A nanobody against the UPF0235 protein TVNIR_1335

Our target is TVNIR_1335, a small protein of the UPF0235 family from the bacterium Thioalkalivibrio. The site we are looking at brings together the end of a helix and the loop after it, neighbouring strands, and the start of the chain. Everything said here about structure and binding comes from computational prediction, with nothing measured in a laboratory.

Here is the target: MTAAPLPRLLQVRVKPGARVSELRPGDDGTWIARVKAPPVDGRANDELVALIARQFGVARRQIRIRRGASGRSKWVEVAD

And here is the starting nanobody: EVQLVESGGGLVQAGGSLRLSCVASGITVRDSTLAWYRQPPGNERDWVATIRGTTLYYADSVKGRFTVSRDNAKNTLYLQMNSLEPEDTATYYCWDIGRRIWGQGTLVTVSS

In silico complex, binder last:
């Protein structure tokens, strides 16, 4: 299997209602996203997609958010 | 084994310039998605810039002052930092996003 230049699946812990919009790597291989949008579906997800697109250098259409394993974590796919 | 080694940090006065290097081994810089992050003293790591293919992305706080480039023949990623401010003081890290590999960091101190 060829190693991809980008991870195909990210585990992201999302902290809505923050004062800043940022995405940081966690210590355990997860990502931590702080988003300004409230914890309302759609808007927080849109902000998360924009953060990933900028930091990973990919188009927004390459990014899909899946249901998380828990309510506070999301799985995010990054397609080639 | 994959390794990223940052260098070029140092003490510089505000308004000055500095160029950081990240020498890669075990990967090809041309074919990798690489980023610069920085960690100010006592704070978390902040994203600075990303290069993927020919496309460059910058954090708003550094746009217009910092430039990312690479030299594929030397397998090296660069960060040119101009118009430095005390707020740019941090340890700067090179990061291979796909392989989740960090370098050891290089310290940049900007004095007023």
């Amino acid at each position: 299997m060829t190693a991809a230049p980008l991870p195909r699946l990210l585990q992201v812990r999302v902290k809505p209602g923050a004062r800043v919009s940022e995405l940081r790597p966690g210590d355990d291989g997860t990502w931590i996203a702080r988003v300004k949008a409230p914890p309302v579906d759609g808007r927080a997800n849109d902000e998360l997609v924009a953060l990933i697109a900028r930091q990973f250098g990919v188009a927004r259409r390459q990014i899909r958010i899946r249901r998380g394993a828990s309510g506070r974590s999301k799985w995010v796919e990054v397609a080639d | 084994e994959v390794q990223l080694v940052e260098s070029g940090g140092g003490l510089v006065q505000a308004g000055g310039s500095l160029r950081l290097s990240c020498v890669a081994s075990g990967i090809t810089v041309r074919d990798s998605t690489l980023a610069w992050y920085r960690q100010p003293p006592g704070n978390e790591r902040d994203w600075v810039a990303t290069i993927r293919g020919t496309t460059l992305y910058y954090a708003d706080s550094v746009k217009g002052r910092f430039t990312v480039s690479r030299d594929n023949a030397k397998n090296t990623l660069y960060l040119q930092m101009n118009s430095l401010e005390p707020e740019d003081t941090a340890t700067y890290y090179c990061w291979d996003i796909g392989r989740r590999i960090w370098g050891q960091g290089t310290l940049v101190t900007v004095s007023s």

We number each chain sequentially, without an antibody numbering scheme. At the outset, the nanobody's CDR2 and nearby framework meet target R54, Q55 and G57. Other framework residues cover target R24 and P25, while CDR1 reaches target L6 and CDR3 reaches target F56 and G29. Each candidate is built on the working design, the best so far, and compared with it.

We begin with T to L at position 50, in CDR2, and predicted binding is weaker. Binder T50 lies against target Q55 and hydrogen bonds to its backbone. With leucine, the model cannot place the nanobody reliably. Leucine is larger and has no hydroxyl, so crowding or the missing bond could be responsible.

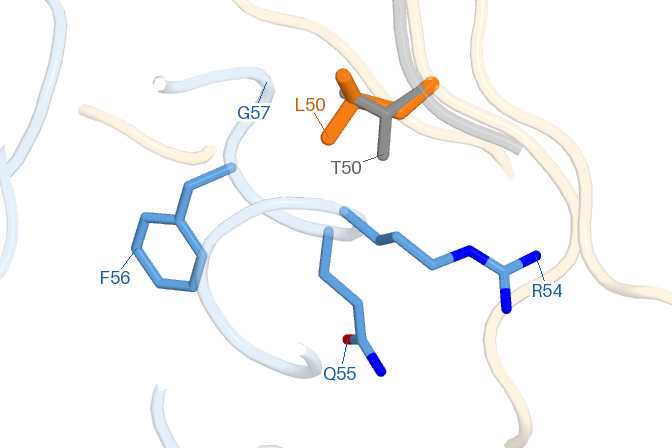
T to L at 50, overlaid on the earlier pose near target R54 to G57, with the old side chain gray, the new one orange and the target blue. Here and below, any dashes link polar atoms that lie close in one sampled model; some don't hold up in repeat predictions, and the text doesn't count them.

Next is D to E at position 31, in CDR1, which ranks about the same. The aspartate only grazes target P5, and the longer glutamate brushes target M1 to A4. The charge is unchanged and neither makes a firm contact, so we keep the aspartate.

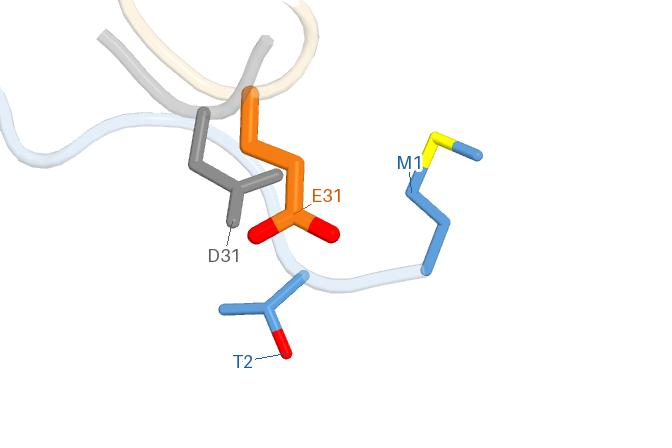
D to E at 31, with target M1 and T2.

Now we pair two CDR2 mutations, T to F at position 50 and R to K at position 52. This candidate is less likely to bind, by the model. Besides the bond from binder T50, it puts at risk the contacts of binder R52, which rests on target L6 and G57 and hydrogen bonds to the G57 backbone. No dependable pose emerges. We cannot divide the blame, though position 50 again receives a bulky side chain without a hydroxyl.

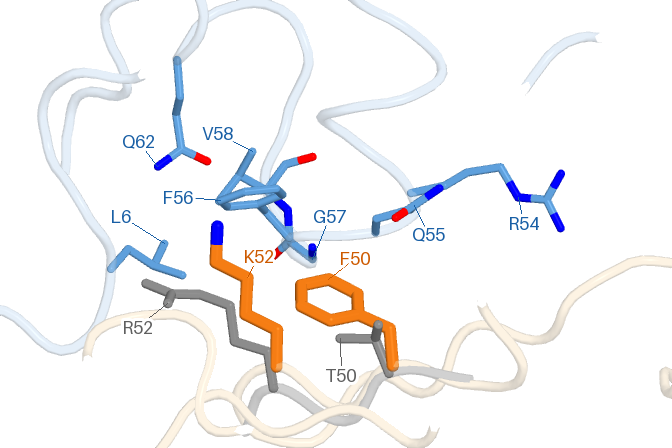
T to F at 50 and R to K at 52, overlaid on the earlier pose near target L6 and R54 to V58.

With Y to G at position 58, in CDR2, predicted affinity is essentially unchanged. This position hydrogen bonds to target R54 through its own backbone, and glycine does so too. The ring appears to add little, and the mutation is not kept.

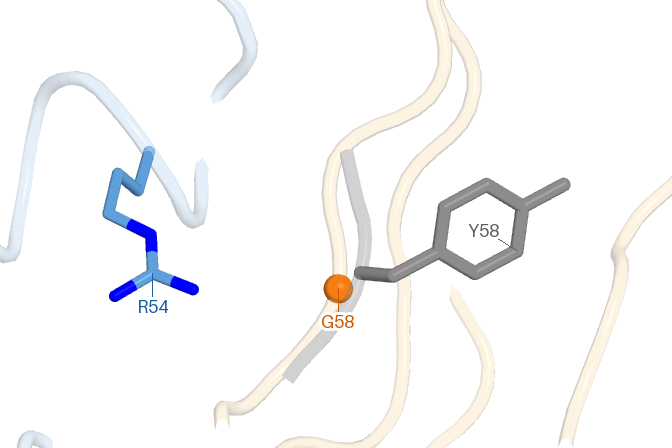
Y to G at 58, with target R54.

Y to D at position 58 also ranks about level. The backbone bond gives way to a faint touch on target R54, and the new acid forms no salt bridge with it. Even that bond seems dispensable, and tyrosine stays.

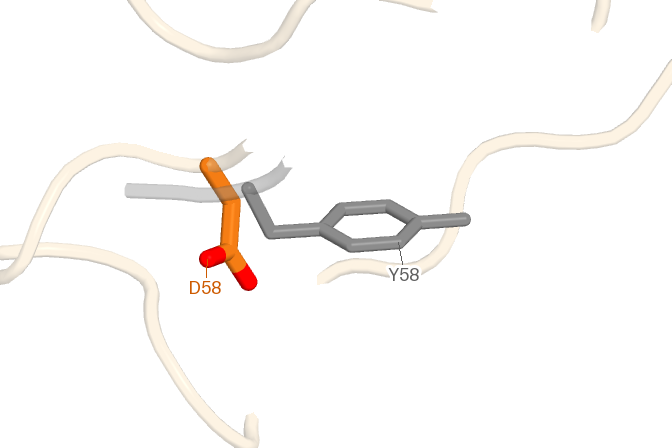
Y to D at 58, with no target residue near enough to draw.

We turn to T to I at position 33, in CDR1, with Y to R at position 57, in CDR2. Predicted binding is weaker. In the working design, binder T33 sits against target L6, and binder Y57 against target R54 and G57. The candidate has no trustworthy pose. An arginine near target R54 might be repelled, or isoleucine might crowd L6, but the pair does not tell us which.

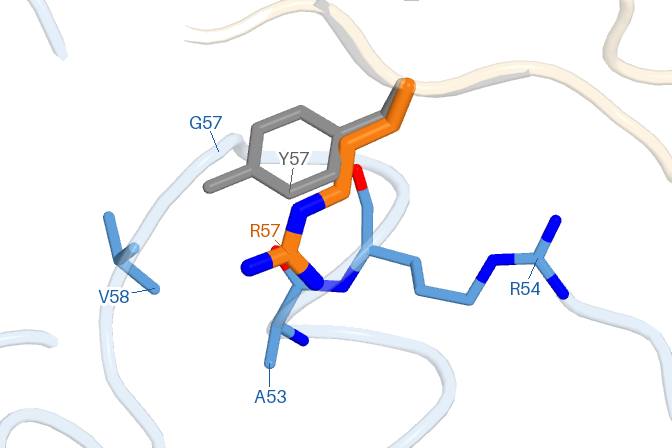
Y to R at 57, overlaid on the earlier pose near target A53, R54, G57 and V58.

Then comes R to Y at position 99, in CDR3, and predicted affinity is much higher. The arginine has no lasting contact, whereas tyrosine lies against target A3 and A4, whose small nonpolar side chains suit a flat ring. Elsewhere, binder T28 gains a backbone-to-backbone hydrogen bond with target T2, binder W95 meets target P25, and binder I97 meets target W31, although binder Y58 loses its bond. The ring plausibly helps hold the target's N-terminal tail against the nanobody. This becomes the working design.

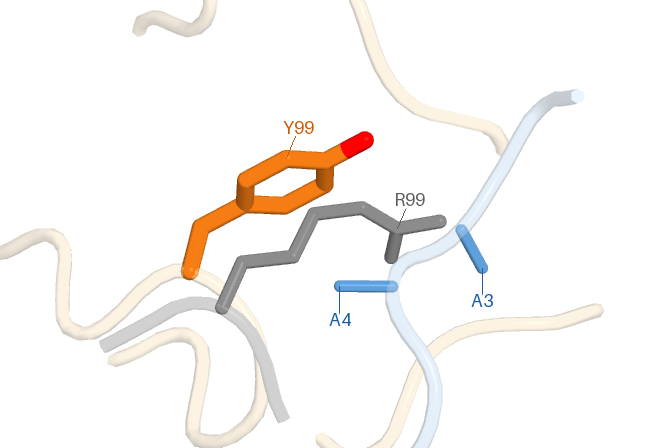
R to Y at 99, with target A3 and A4.

Back in CDR1, S to P at position 32 ranks far lower. Serine only skims target T2 and A3, and proline makes no steady contact. Yet the pose shifts, binder T28 loses its bond to target T2, and binder T33 and R52 both leave target L6. Position 32 may matter mainly for the shape of the loop.

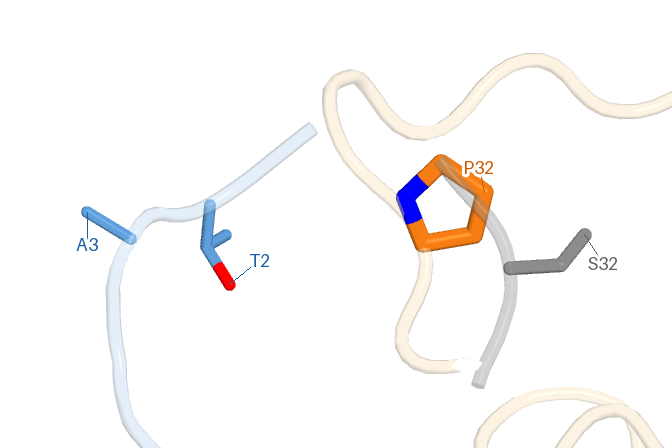
S to P at 32, with target T2 and A3.

For S to M at position 32, predicted binding is much weaker too. Methionine finds no stable partner, and the same contacts with target T2 and L6 disappear. Binder Y37 picks up target W31 and binder W95 picks up target F56, without making up the difference. Since flexible methionine fares like rigid proline, the likely need is for a small, perhaps polar, residue.

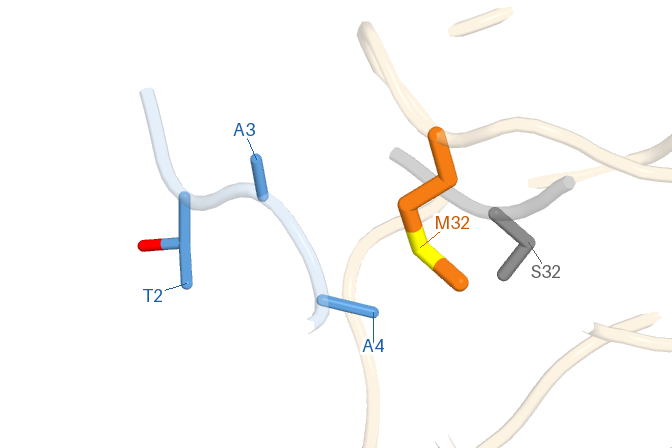
S to M at 32, with target T2, A3 and A4.

Now take I to F at position 97, in CDR3. It is far more likely to bind, by the model. Isoleucine already touches target L6, W31 and F56, a hydrophobic cluster where the tail, a strand and the helix meet. Phenylalanine keeps all of these and reaches target Q55 as well, probably filling the space more completely among aromatic neighbours. We carry it forward alongside Y99.

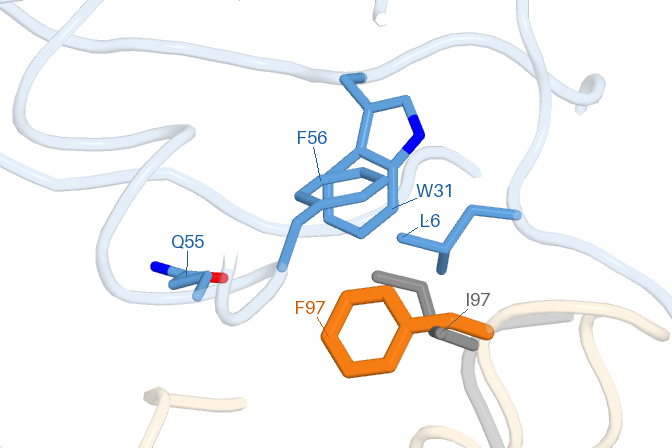
I to F at 97, with target L6, W31, Q55 and F56.

We combine S to L at position 32, in CDR1, with G to V at position 98, in CDR3, and predicted affinity is lower. Leucine just grazes target A4 where serine grazes A3, and valine presses on target P5, which glycine hardly reaches. Binder T33 and R52 gain hydrogen bonds to the tail's backbone, and binder Y37 settles against target Q55. But binder T28 loses its bond to target T2, and binder T50 and R52 lose their packing on target Q55 and G57. This resembles the other changes at position 32, although valine may share the responsibility.

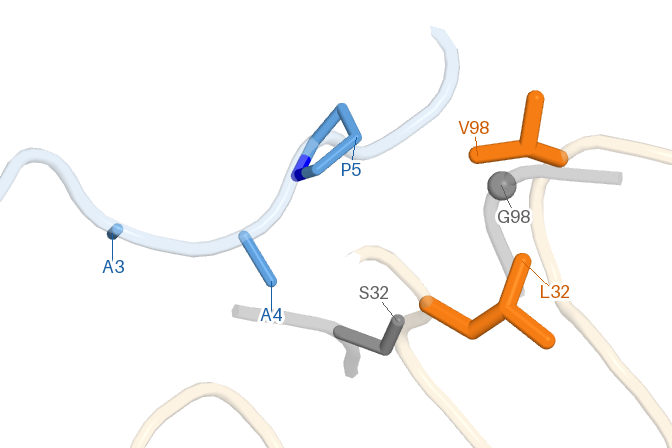
S to L at 32 and G to V at 98, with target A3, A4 and P5.

T to I at position 55, in CDR2, leaves predicted binding about where it is. Threonine has no regular partner, and isoleucine rests on target G57. A new contact at the rim need not help, and we do not adopt it.

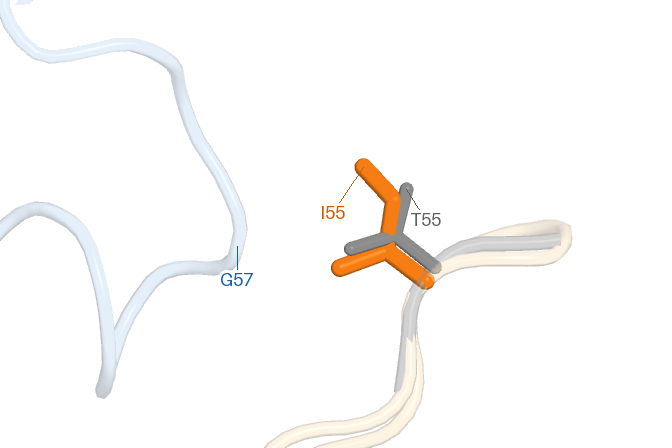
T to I at 55, with target G57.

Next we have D to V at position 31, in CDR1, with Y to N at position 57, in CDR2. The pair ranks higher. Where aspartate brushes target A3, valine makes a nonpolar contact with target M1. Asparagine gives up tyrosine's contact with target G57, but stays against target R54 and hydrogen bonds to its backbone, a natural role for an amide at the end of a helix. Binder T28 adds a side-chain bond to the backbone of target T2, while binder R52 loses its bond to target G57. Either mutation could explain the gain, and both join the working design.

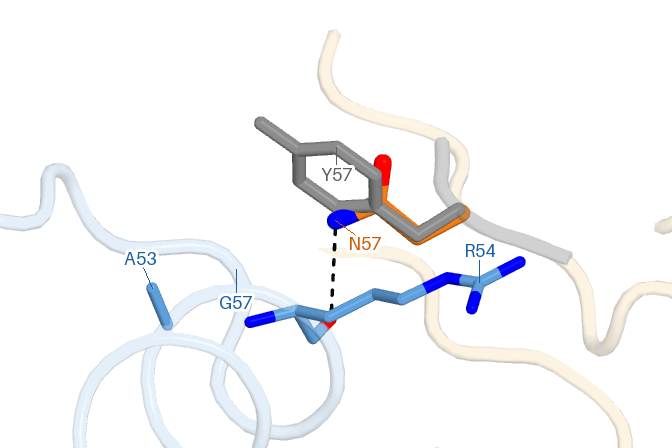
Y to N at 57, with target A53, R54 and G57.

Within CDR1, I to V at position 27 together with T to S at position 33 gives much weaker predicted binding. Position 27 grazes target T2 either way, but serine scarcely reaches target L6, where threonine fits snugly. Binder W95 also leaves target P25 and W31, and binder R100 leaves target G29. Threonine's methyl group may matter, though trimming position 27 could also unsettle the loop.

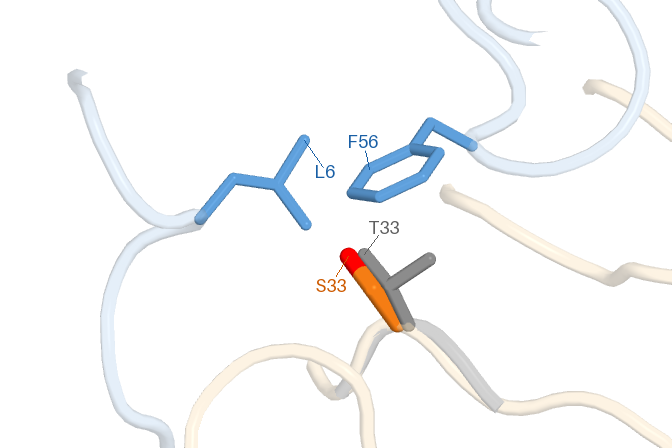
T to S at 33, with target L6 and F56.

T to Y at position 28, also in CDR1, is much less likely to bind, by the model. Binder T28 lies against target M1 and bonds to the backbone of target T2 through both main chain and side chain. With tyrosine, no convincing pose is found, perhaps because a large ring cannot reproduce that close polar fit.

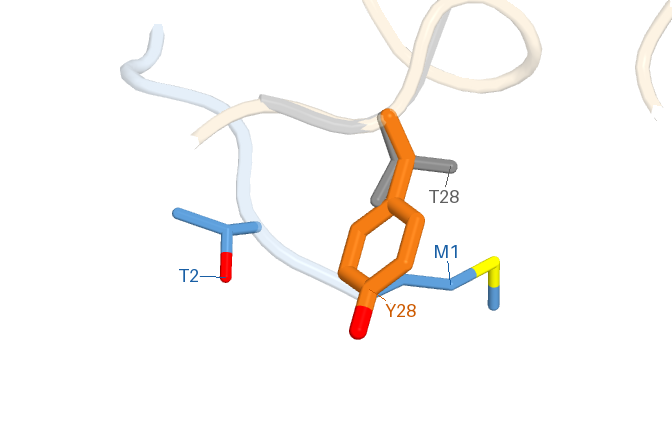
T to Y at 28, overlaid on the earlier pose near target M1 and T2.

For R to A at position 100, in CDR3, predicted affinity is lower. The long arginine leans on target G29, while alanine keeps no consistent contact. Reach seems useful at this edge of the site.

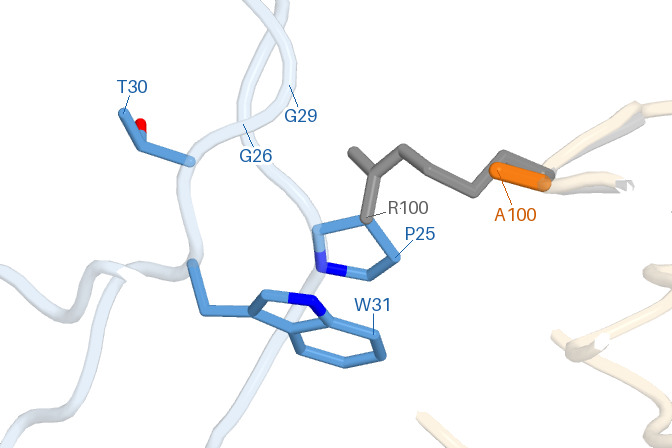
R to A at 100, with target P25, G26, G29, T30 and W31.

Y to I at position 99, in CDR3, ranks lower. Tyrosine's contact with target A3 and A4 vanishes, and isoleucine finds no replacement. Being hydrophobic is apparently not enough here.

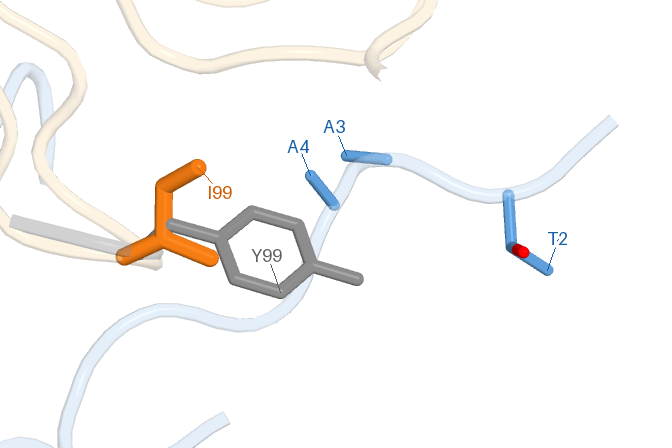
Y to I at 99, with target T2, A3 and A4.

With Y to V at position 99, predicted binding is again weaker. Valine only brushes target A4. Binder V31 moves against target A3, but binder W95 loses target W31. Taken with arginine and isoleucine, this suggests that the broad ring is what suits the tail.

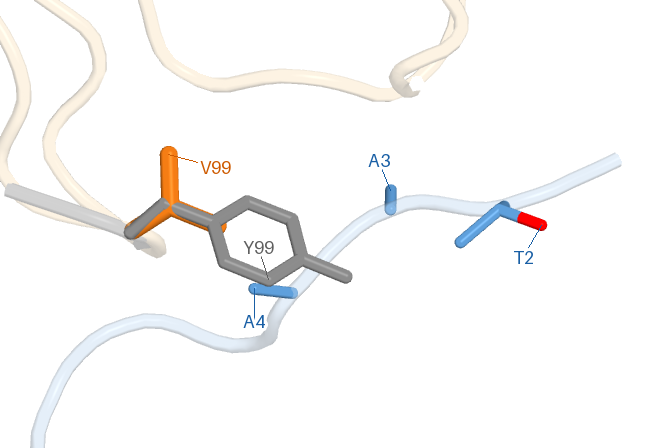
Y to V at 99, with target T2, A3 and A4.

We now pair T to L at position 28, in CDR1, with F to L at position 97, in CDR3, and predicted affinity is far lower. Binder L28 still touches target M1 but loses the bonds to target T2. Binder L97 keeps target F56 while leaving L6, W31 and Q55, and binder T33 also leaves target L6. A new salt bridge from binder E44 to target R34 and the restored bond from binder R52 to target G57 do not compensate. Both mutated sites lose contacts, so we cannot single out either.

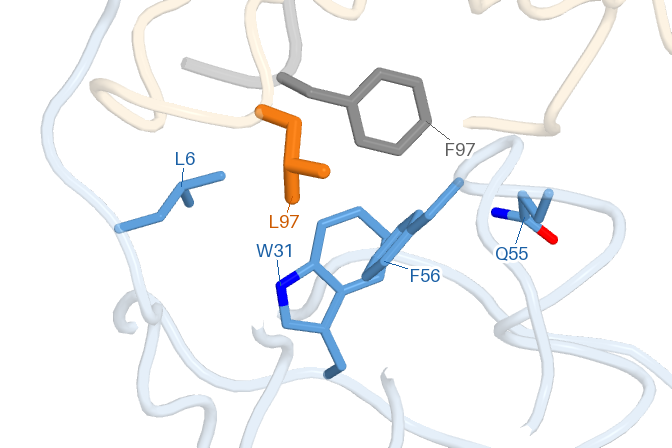
F to L at 97, with target L6, W31, Q55 and F56.

The best design overall therefore carries V31, N57, F97 and Y99. It ranks far higher than the start, and its predicted interface is confident.

Here is its sequence: EVQLVESGGGLVQAGGSLRLSCVASGITVRVSTLAWYRQPPGNERDWVATIRGTTLNYADSVKGRFTVSRDNAKNTLYLQMNSLEPEDTATYYCWDFGYRIWGQGTLVTVSS

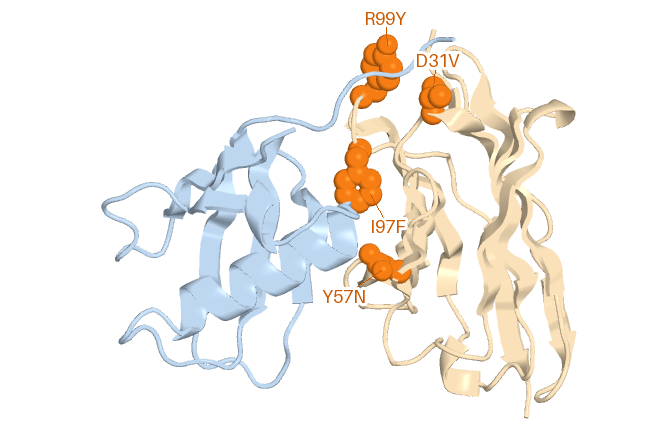
The final complex, with the target pale blue, the binder pale orange and the side chains that differ from the start as orange spheres.

So what does this target want? The predictions favor aromatic rings in CDR3, with binder F97 in the cluster of target L6, W31 and F56, and binder Y99 along target A3 and A4. They favor a CDR1 that holds the tail, with a compact hydrogen-bonding threonine at 28, a small serine at 32, and threonine at 33 against target L6. At the end of the helix, they favor the small polar binder T50 bonding to target Q55. Nonpolar V31 and the amide of N57 are supported as a pair, and the long R100 is preferred to alanine.

Around these, the model keeps binder R52 on target L6, G57 and V58, and binder Y37, W47, W95 and W102 over target P25, W31, R54 and Q55. Binder E44 and D60 form salt bridges with target R24 and R54, although these framework residues are never varied. Binder positions 55 and 58 look tolerant. The predictions argue against bulk at binder positions 28, 32 and 50, against proline at 32, and against trading the rings at 97 and 99 for aliphatic side chains.